# A minibinder against the acid stress chaperone HdeA

A phenylalanine on one of the helices of Providencia HdeA offered a binder a broad aromatic surface, with acidic residues to one side and a run of nonpolar side chains to the other. This chaperone was the target of an 83-residue minibinder, which was altered by one replacement at a time. Every structure and binding outcome described here came from prediction, and none from measurement.

Target sequence: MKKYFVIGAVITSLASMSAMAADKKDEAKPVAEWTCEEFLAIDDNFYPTAVGVGELLTKKDKVEDAVLDVDGIQTITPLVIDACKKDTKANFVEQVKKAKQ

Starting binder sequence: SIEKMLEELKELIEEAAKETSEEEKERIAERIMRRIAEIGEAIKKSGDKKLEKELYAIQLYFLKLNPEIVAKLLLKFKKKKNQ

The predicted pose of the binder on its target:
Amino acid sequence: MKKYFVIGAVITSLASMSAMAADKKDEAKPVAEWTCEEFLAIDDNFYPTAVGVGELLTKKDKVEDAVLDVDGIQTITPLVIDACKKDTKANFVEQVKKAKQ
Amino acid sequence: SIEKMLEELKELIEEAAKETSEEEKERIAERIMRRIAEIGEAIKKSGDKKLEKELYAIQLYFLKLNPEIVAKLLLKFKKKKNQ
Repeated sequence: MKKYFVIGAVITSLASMSAMAADKKDEAKPVAEWTCEEFLAIDDNFYPTAVGVGELLTKKDKVEDAVLDVDGIQTITPLVIDACKKDTKANFVEQVKKAKQ
Repeated sequence: SIEKMLEELKELIEEAAKETSEEEKERIAERIMRRIAEIGEAIKKSGDKKLEKELYAIQLYFLKLNPEIVAKLLLKFKKKKNQ
């Protein structure tokens, strides 16, 4: 499960981001372009999931280096929420990056 | 029960992982996300932190299996609108 997940699904960040940017006429917006306001507007049941996506985007490395375990995401999610509430115009992924230190 | 809902959610995630059709995989992934929101609301009402953590783990597992699809779908799920 993990190995095809890492290779096939996420991580050529340039390819994924480019494809999403090319699709913005379909009203999808790449997570890399989200403001904190947009992040805060999603259903809060998905805040951990969104932070997980942001974590993947802050790394060039394989997903095995990402903070996708429960404890890691649980630790940084409230930090990202709080930071985004303080600066709704900030870039969401940058706030995830800062929360990791 | 919430535990039963979580087991059914895990089964849906495994079904999506086996799917080879991109369109069908996305359709199942959207169902999975709707179910996550439903379970998340039920857990909020229960106040059970153990179940909350279990749902987090399942969400992250789902993300690891389907990162591009999940990233694509996140903006479709907004607060209170559920639109």

In the starting model, binder M33, I36 and A37 from helix 2, L74 from helix 4 and F77 from the tail surrounded that phenylalanine, target F46. Binder helix 3 lay across a largely nonpolar patch that included target P48, V53, L68 and V70, while the tail ran beside target L40 to D43. Each mutant was made from the current lead, the best design up to that point, and compared with it.

## 1. E41D

With E41D, the binder's engagement with the target was predicted to be preserved. Binder E41, in helix 2, formed a hydrogen bond with target N45 but sat near the like charges of target D43 and D44. The shorter aspartate kept the bond and remained close to D43, though no longer to D44. Either acid apparently served here, and the starting design remained the lead.

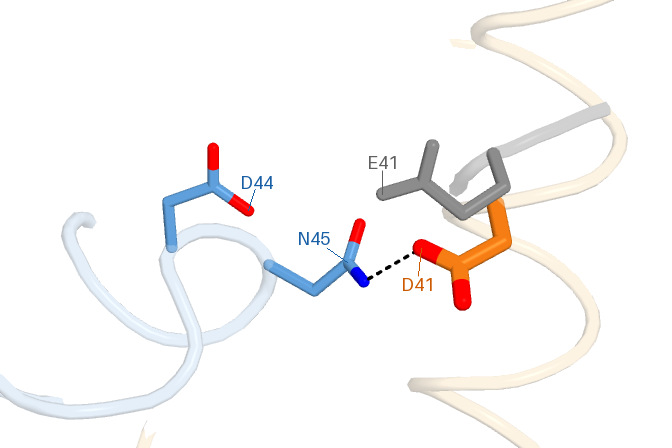
E41D beside target D44 and N45, with the old side chain in gray, the new one in orange and target residues in blue. Dashes in these pictures mark polar contacts in a single prediction; only those that persist from model to model count as bonds in the text.

## 2. L74Y

Introduced into helix 4, L74Y was a setback for predicted binding. The leucine nestled among target W34, F46 and A50. Tyrosine reached target T49 and V53 and made hydrogen bonds to the backbone of T49 and A50, but it lost F46, and some tail contacts disappeared too. The new bonds probably could not repay the loss of a well-fitted leucine, and the mutant was set aside.

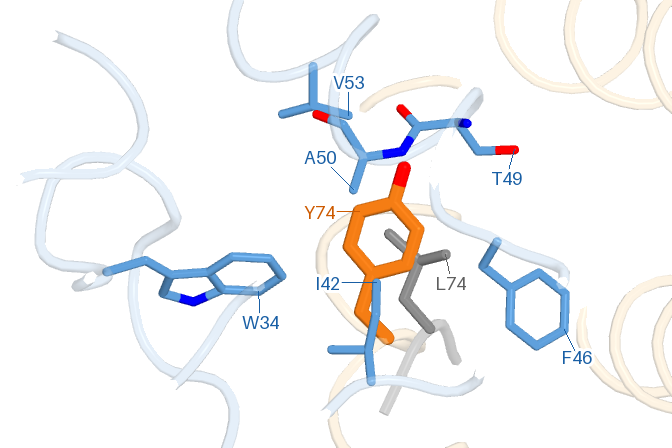
L74Y with target W34, I42, F46, T49, A50 and V53.

## 3. M33K

The M33K mutant was modelled as a worse binder than the current lead. Lysine still lay against target F46, as the helix 2 methionine had, but the binder moved on the target and its L74 lost touch with that ring. A charged tip may have been a poor match for this nonpolar cluster. Methionine was retained.

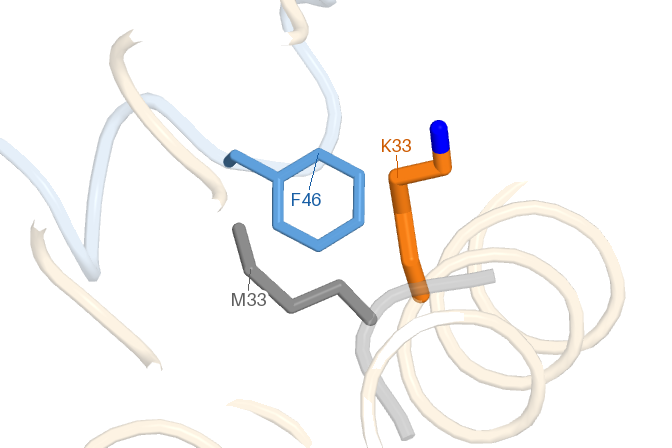
M33K next to target F46.

## 4. L63V

Once L63V was introduced, the computed interaction persisted at about the same strength. The leucine, in helix 3, touched target G52, V53, L56 and L68. Valine kept V53 and L56 and picked up T49 as the binder resettled, bringing binder V70 against target V53. This adjustment may have compensated for the smaller side chain, but the lead did not change.

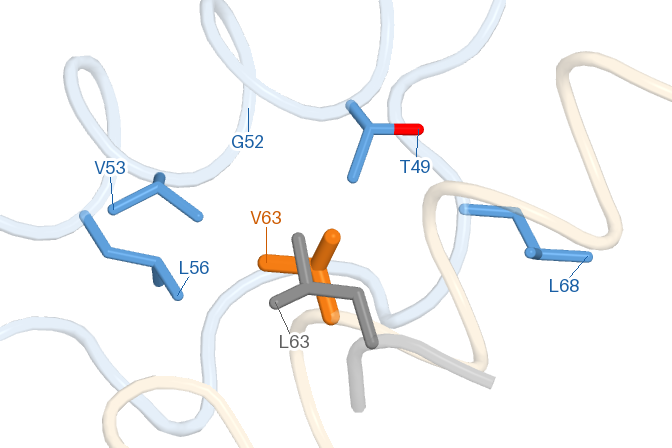
L63V among target T49, G52, V53, L56 and L68.

## 5. K78P

For K78P, the predicted binding verdict was favorable. The lysine, in the binder's tail, had rested against target A41, whereas proline only grazed target A41, I42 and D43. Binder K79 also lost its hydrogen bond to the backbone of target I42, so the contacts did not explain the gain. Proline restricts backbone rotation and may have steadied the tail in a shape suited to binding. This mutant became the current lead.

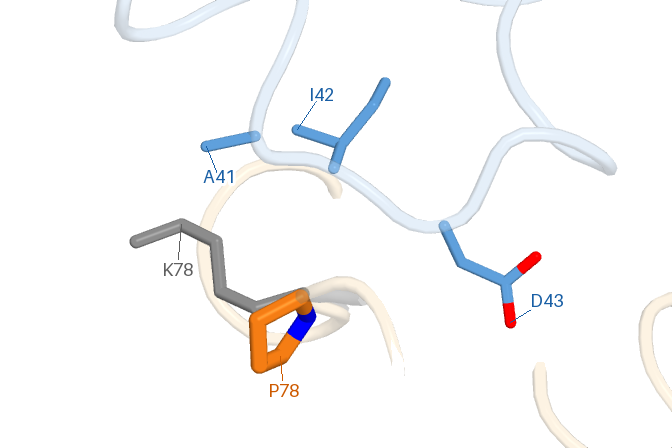
K78P alongside target A41, I42 and D43.

## 6. E41Y

The verdict on E41Y was reduced binding in the prediction. Tyrosine removed the like-charge pairing with target D43 and D44, but it merely brushed target N45, to which glutamate had been hydrogen-bonded. Binder K44 also lost its salt bridge to target D44, which paired with binder K79 instead. Since aspartate had kept the N45 bond and was tolerated, that bond seemed to matter more than relief from repulsion. Glutamate stayed.

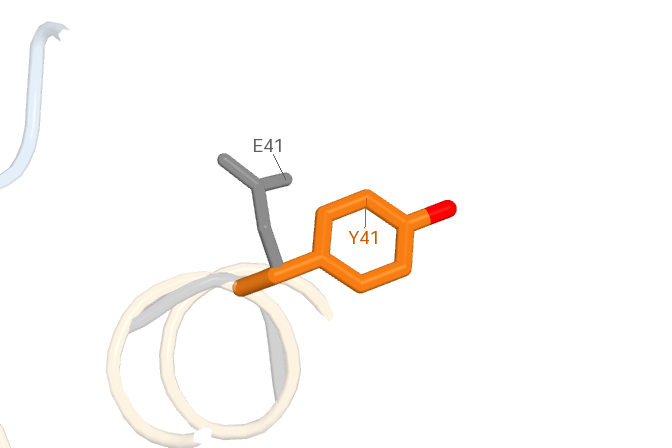
E41Y, with the old binder laid onto the new pose and no target residue near enough to be drawn.

## 7. Q59V

When the binder took on Q59V, its expected engagement with the target was essentially unchanged. The helix 3 glutamine formed hydrogen bonds with target T49 and the backbone of target N45. Valine exchanged these for nonpolar contact with T49, while binder K44 gained a hydrogen bond to N45. The trade appeared roughly even, and the replacement was not carried forward.

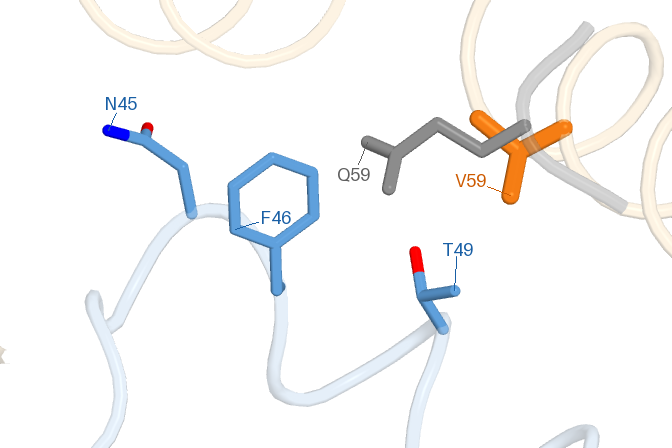
Q59V near target N45, F46 and T49.

## 8. K79R

Placed in the tail, K79R set predicted binding back. The lysine paired its backbone with that of target A41 and also made a hydrogen bond to target Y47. Arginine kept the backbone pairing but lost Y47. Positive charge alone was apparently insufficient, perhaps because the broad guanidinium group could not sit where the lysine's amine had. The lead kept its lysine.

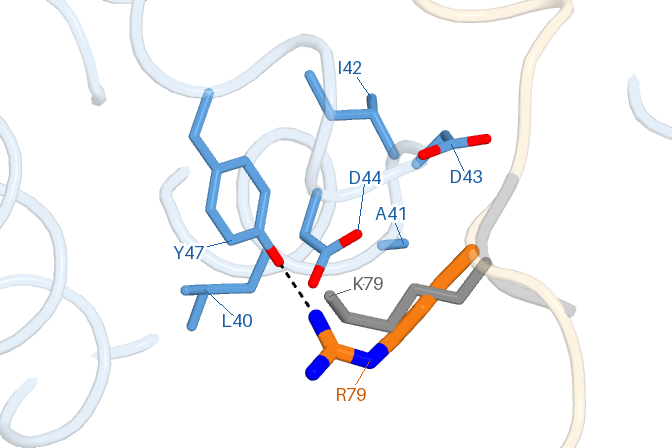
K79R with target L40, A41, I42, D43, D44 and Y47.

## 9. M33Q

Against this target, the M33Q mutant was predicted to be a far worse binder than the current lead. Glutamine still touched target F46, but the binder shifted and its L74 again left the ring. Binder F77 and K79 also lost their backbone hydrogen bonds to target D43 and A41. Glutamine is close to methionine in length, so its polar amide was a plausible source of the disturbance. The mutant was discarded.

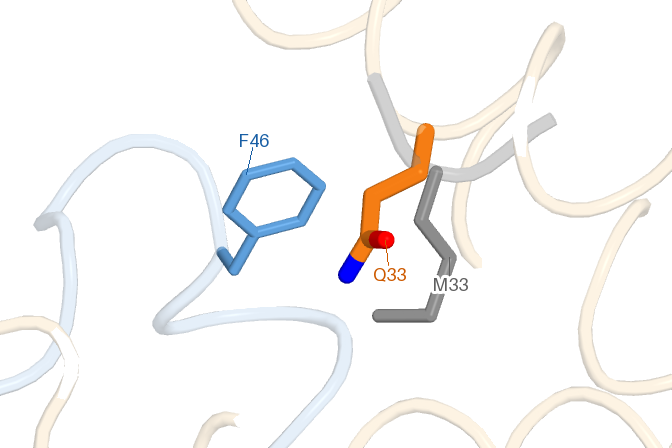
M33Q against target F46.

## 10. K79I

Once K79I was introduced, the modelled interaction weakened greatly. Isoleucine made no lasting contact with the target, forfeiting the lysine's bonds to target A41 and Y47. The binder changed position, and its F77 lost the backbone bond to target D43 while its L74 lost target F46. A branched, nonpolar side chain probably could not anchor the tail, and the lead stood.

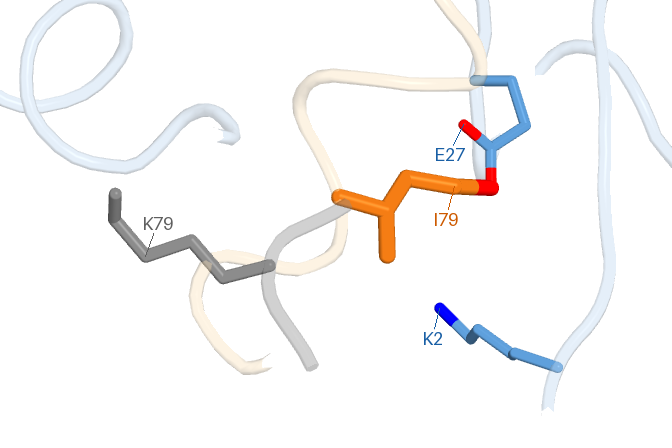
K79I with target K2 and E27, the old binder being laid onto the new pose.

## 11. M33I

For M33I, the computed verdict was strongly unfavorable. Isoleucine met target F46 as methionine had, yet binder L74 lost that contact once more. The backbone bond to target D43 passed from binder F77 to P78, and the salt bridge between binder K53 and target D71 broke. Nonpolar character was therefore not enough. Taken together, the replacements at position 33 suggested a need for a side chain that was at once nonpolar, unbranched and flexible, and methionine remained.

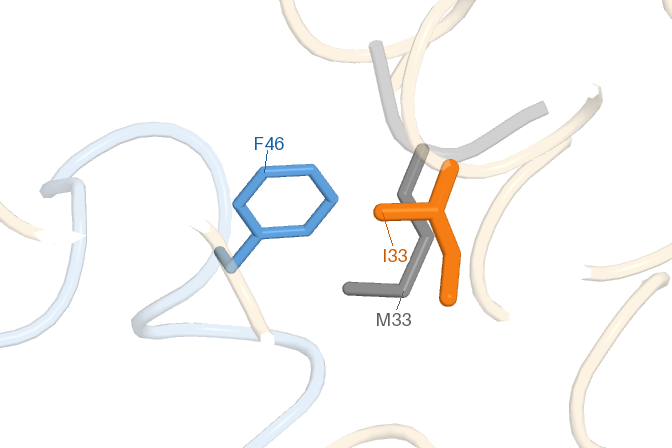
M33I beside target F46.

## 12. K44M

The verdict on K44M was sharply reduced predicted binding. The helix 2 lysine formed a salt bridge with target D44, whereas methionine found no stable partner. Binder E41 lost its hydrogen bond to target N45 as well. Although binder K79 took up a salt bridge with D44, the result suggested that helix 2 needed its own positive charge at this acidic edge. The replacement was dropped.

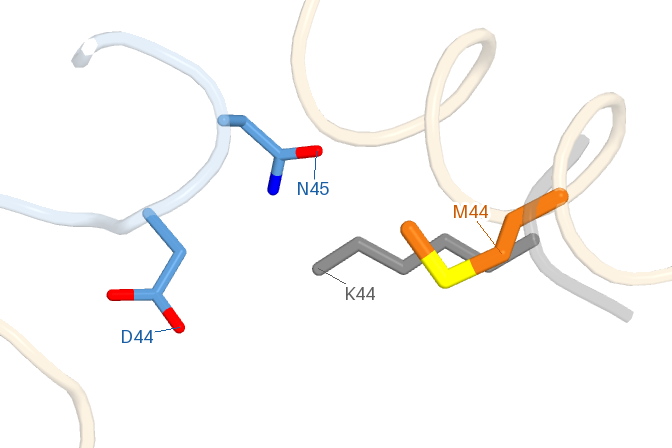
K44M near target D44 and N45.

## 13. Y56I

With Y56I, the binder's engagement with the target was predicted to be enhanced. Isoleucine touched target P48 and Q74, just as the helix 3 tyrosine had. Elsewhere, binder L60 gained contact with target L68, and binder P67 with target V63. The smaller side chain may have let helix 3 settle more snugly against the nonpolar patch. This mutant, which also carried K78P, became the current lead.

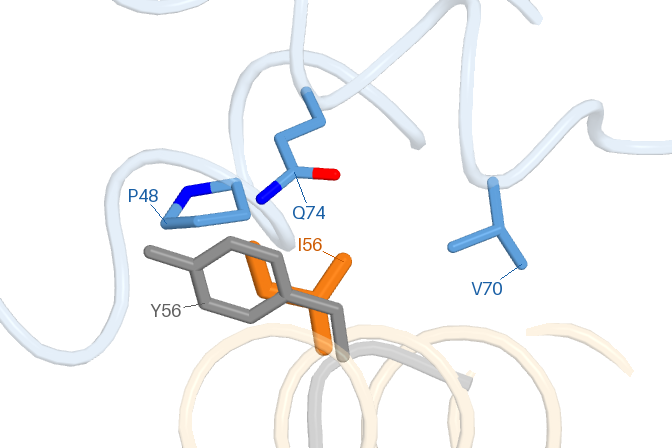
Y56I with target P48, V70 and Q74.

## 14. F77L

Introduced at the start of the tail, F77L was a severe setback for modelled binding. Leucine kept the contact with target F46 but lost the backbone hydrogen bond to target D43, and binder L74 parted from target W34. Because leucine has the same backbone groups, the effect was presumably indirect, with the aromatic ring having held the main chain in position. Phenylalanine was kept.

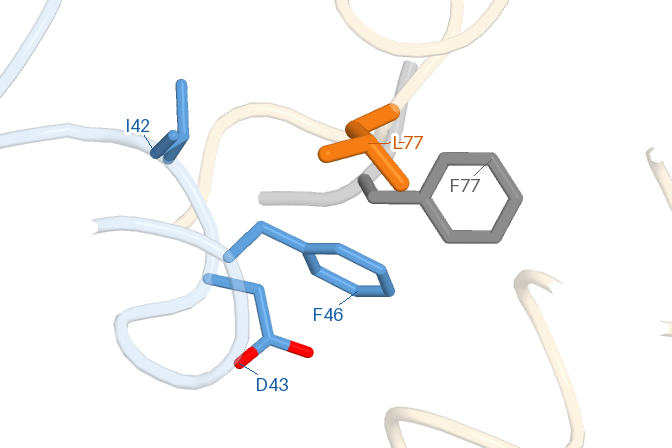
F77L with target I42, D43 and F46.

## 15. K79E

The K79E mutant was computed to be a much worse binder than the current lead. Glutamate retained the backbone pairing with target A41, but the lysine's hydrogen bonds to target Y47 and the backbone of target L40 were gone. A carboxylate cannot donate such bonds and was probably also repelled by nearby target acids. Every replacement tried at position 79 had lost the Y47 bond, and the lysine stayed.

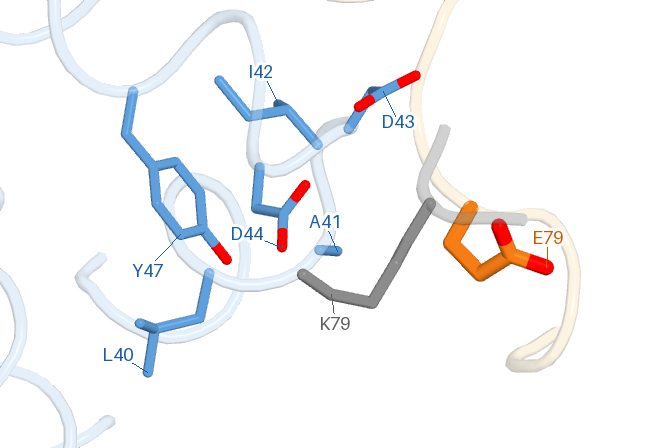
K79E with target L40, A41, I42, D43, D44 and Y47.

## 16. K76N

Once K76N was introduced, the predicted interaction weakened drastically. The lysine, at the end of helix 4, had no persistent target contact, and asparagine only skimmed target A28. Nevertheless, binder F77 and K79 lost their backbone bonds to target D43 and A41, and K79 lost target Y47. Asparagine is a poorer helix former than lysine and may have redirected the tail as it left the helix. The mutant was not adopted.

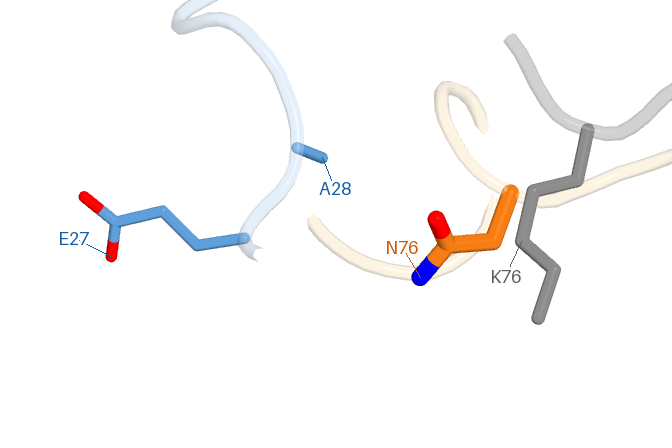
K76N near target E27 and A28.

## The final design

The best design combined K78P and Y56I. It was predicted to bind far better than the starting design, with a confidently modelled interface.

Final binder sequence: SIEKMLEELKELIEEAAKETSEEEKERIAERIMRRIAEIGEAIKKSGDKKLEKELIAIQLYFLKLNPEIVAKLLLKFPKKKNQ

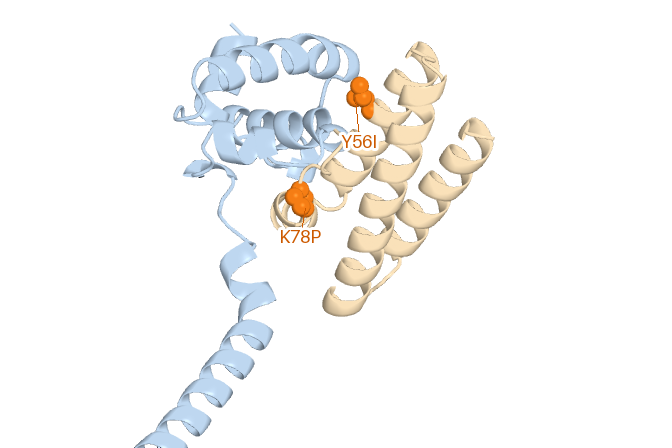
The whole final complex, with the target in pale blue, the binder in pale orange and the side chains that differ from the start as orange spheres.

## What the target wanted from a binder

Around target F46, the predictions favored a flexible methionine at binder position 33, leucine at 74 and an aromatic ring at 77. Merely touching F46 was insufficient, since several mutants did so while disturbing neighboring contacts. On helix 3, they favored isoleucine over tyrosine at 56 and tolerated valine at 59 or 63.

At the target's acidic edge, the models preferred lysine at binder position 44, opposite target D44, and at 41 an acid able to bond with target N45. For the tail's pairing with target A41 and D43, they favored lysine at 76, proline at 78 and specifically lysine at 79, which also reached target Y47. The changes to avoid were polar or branched side chains at 33, tyrosine at 41 or 74, loss of the charge at 44, and replacements that unseated the tail, even at a position that did not itself touch the target.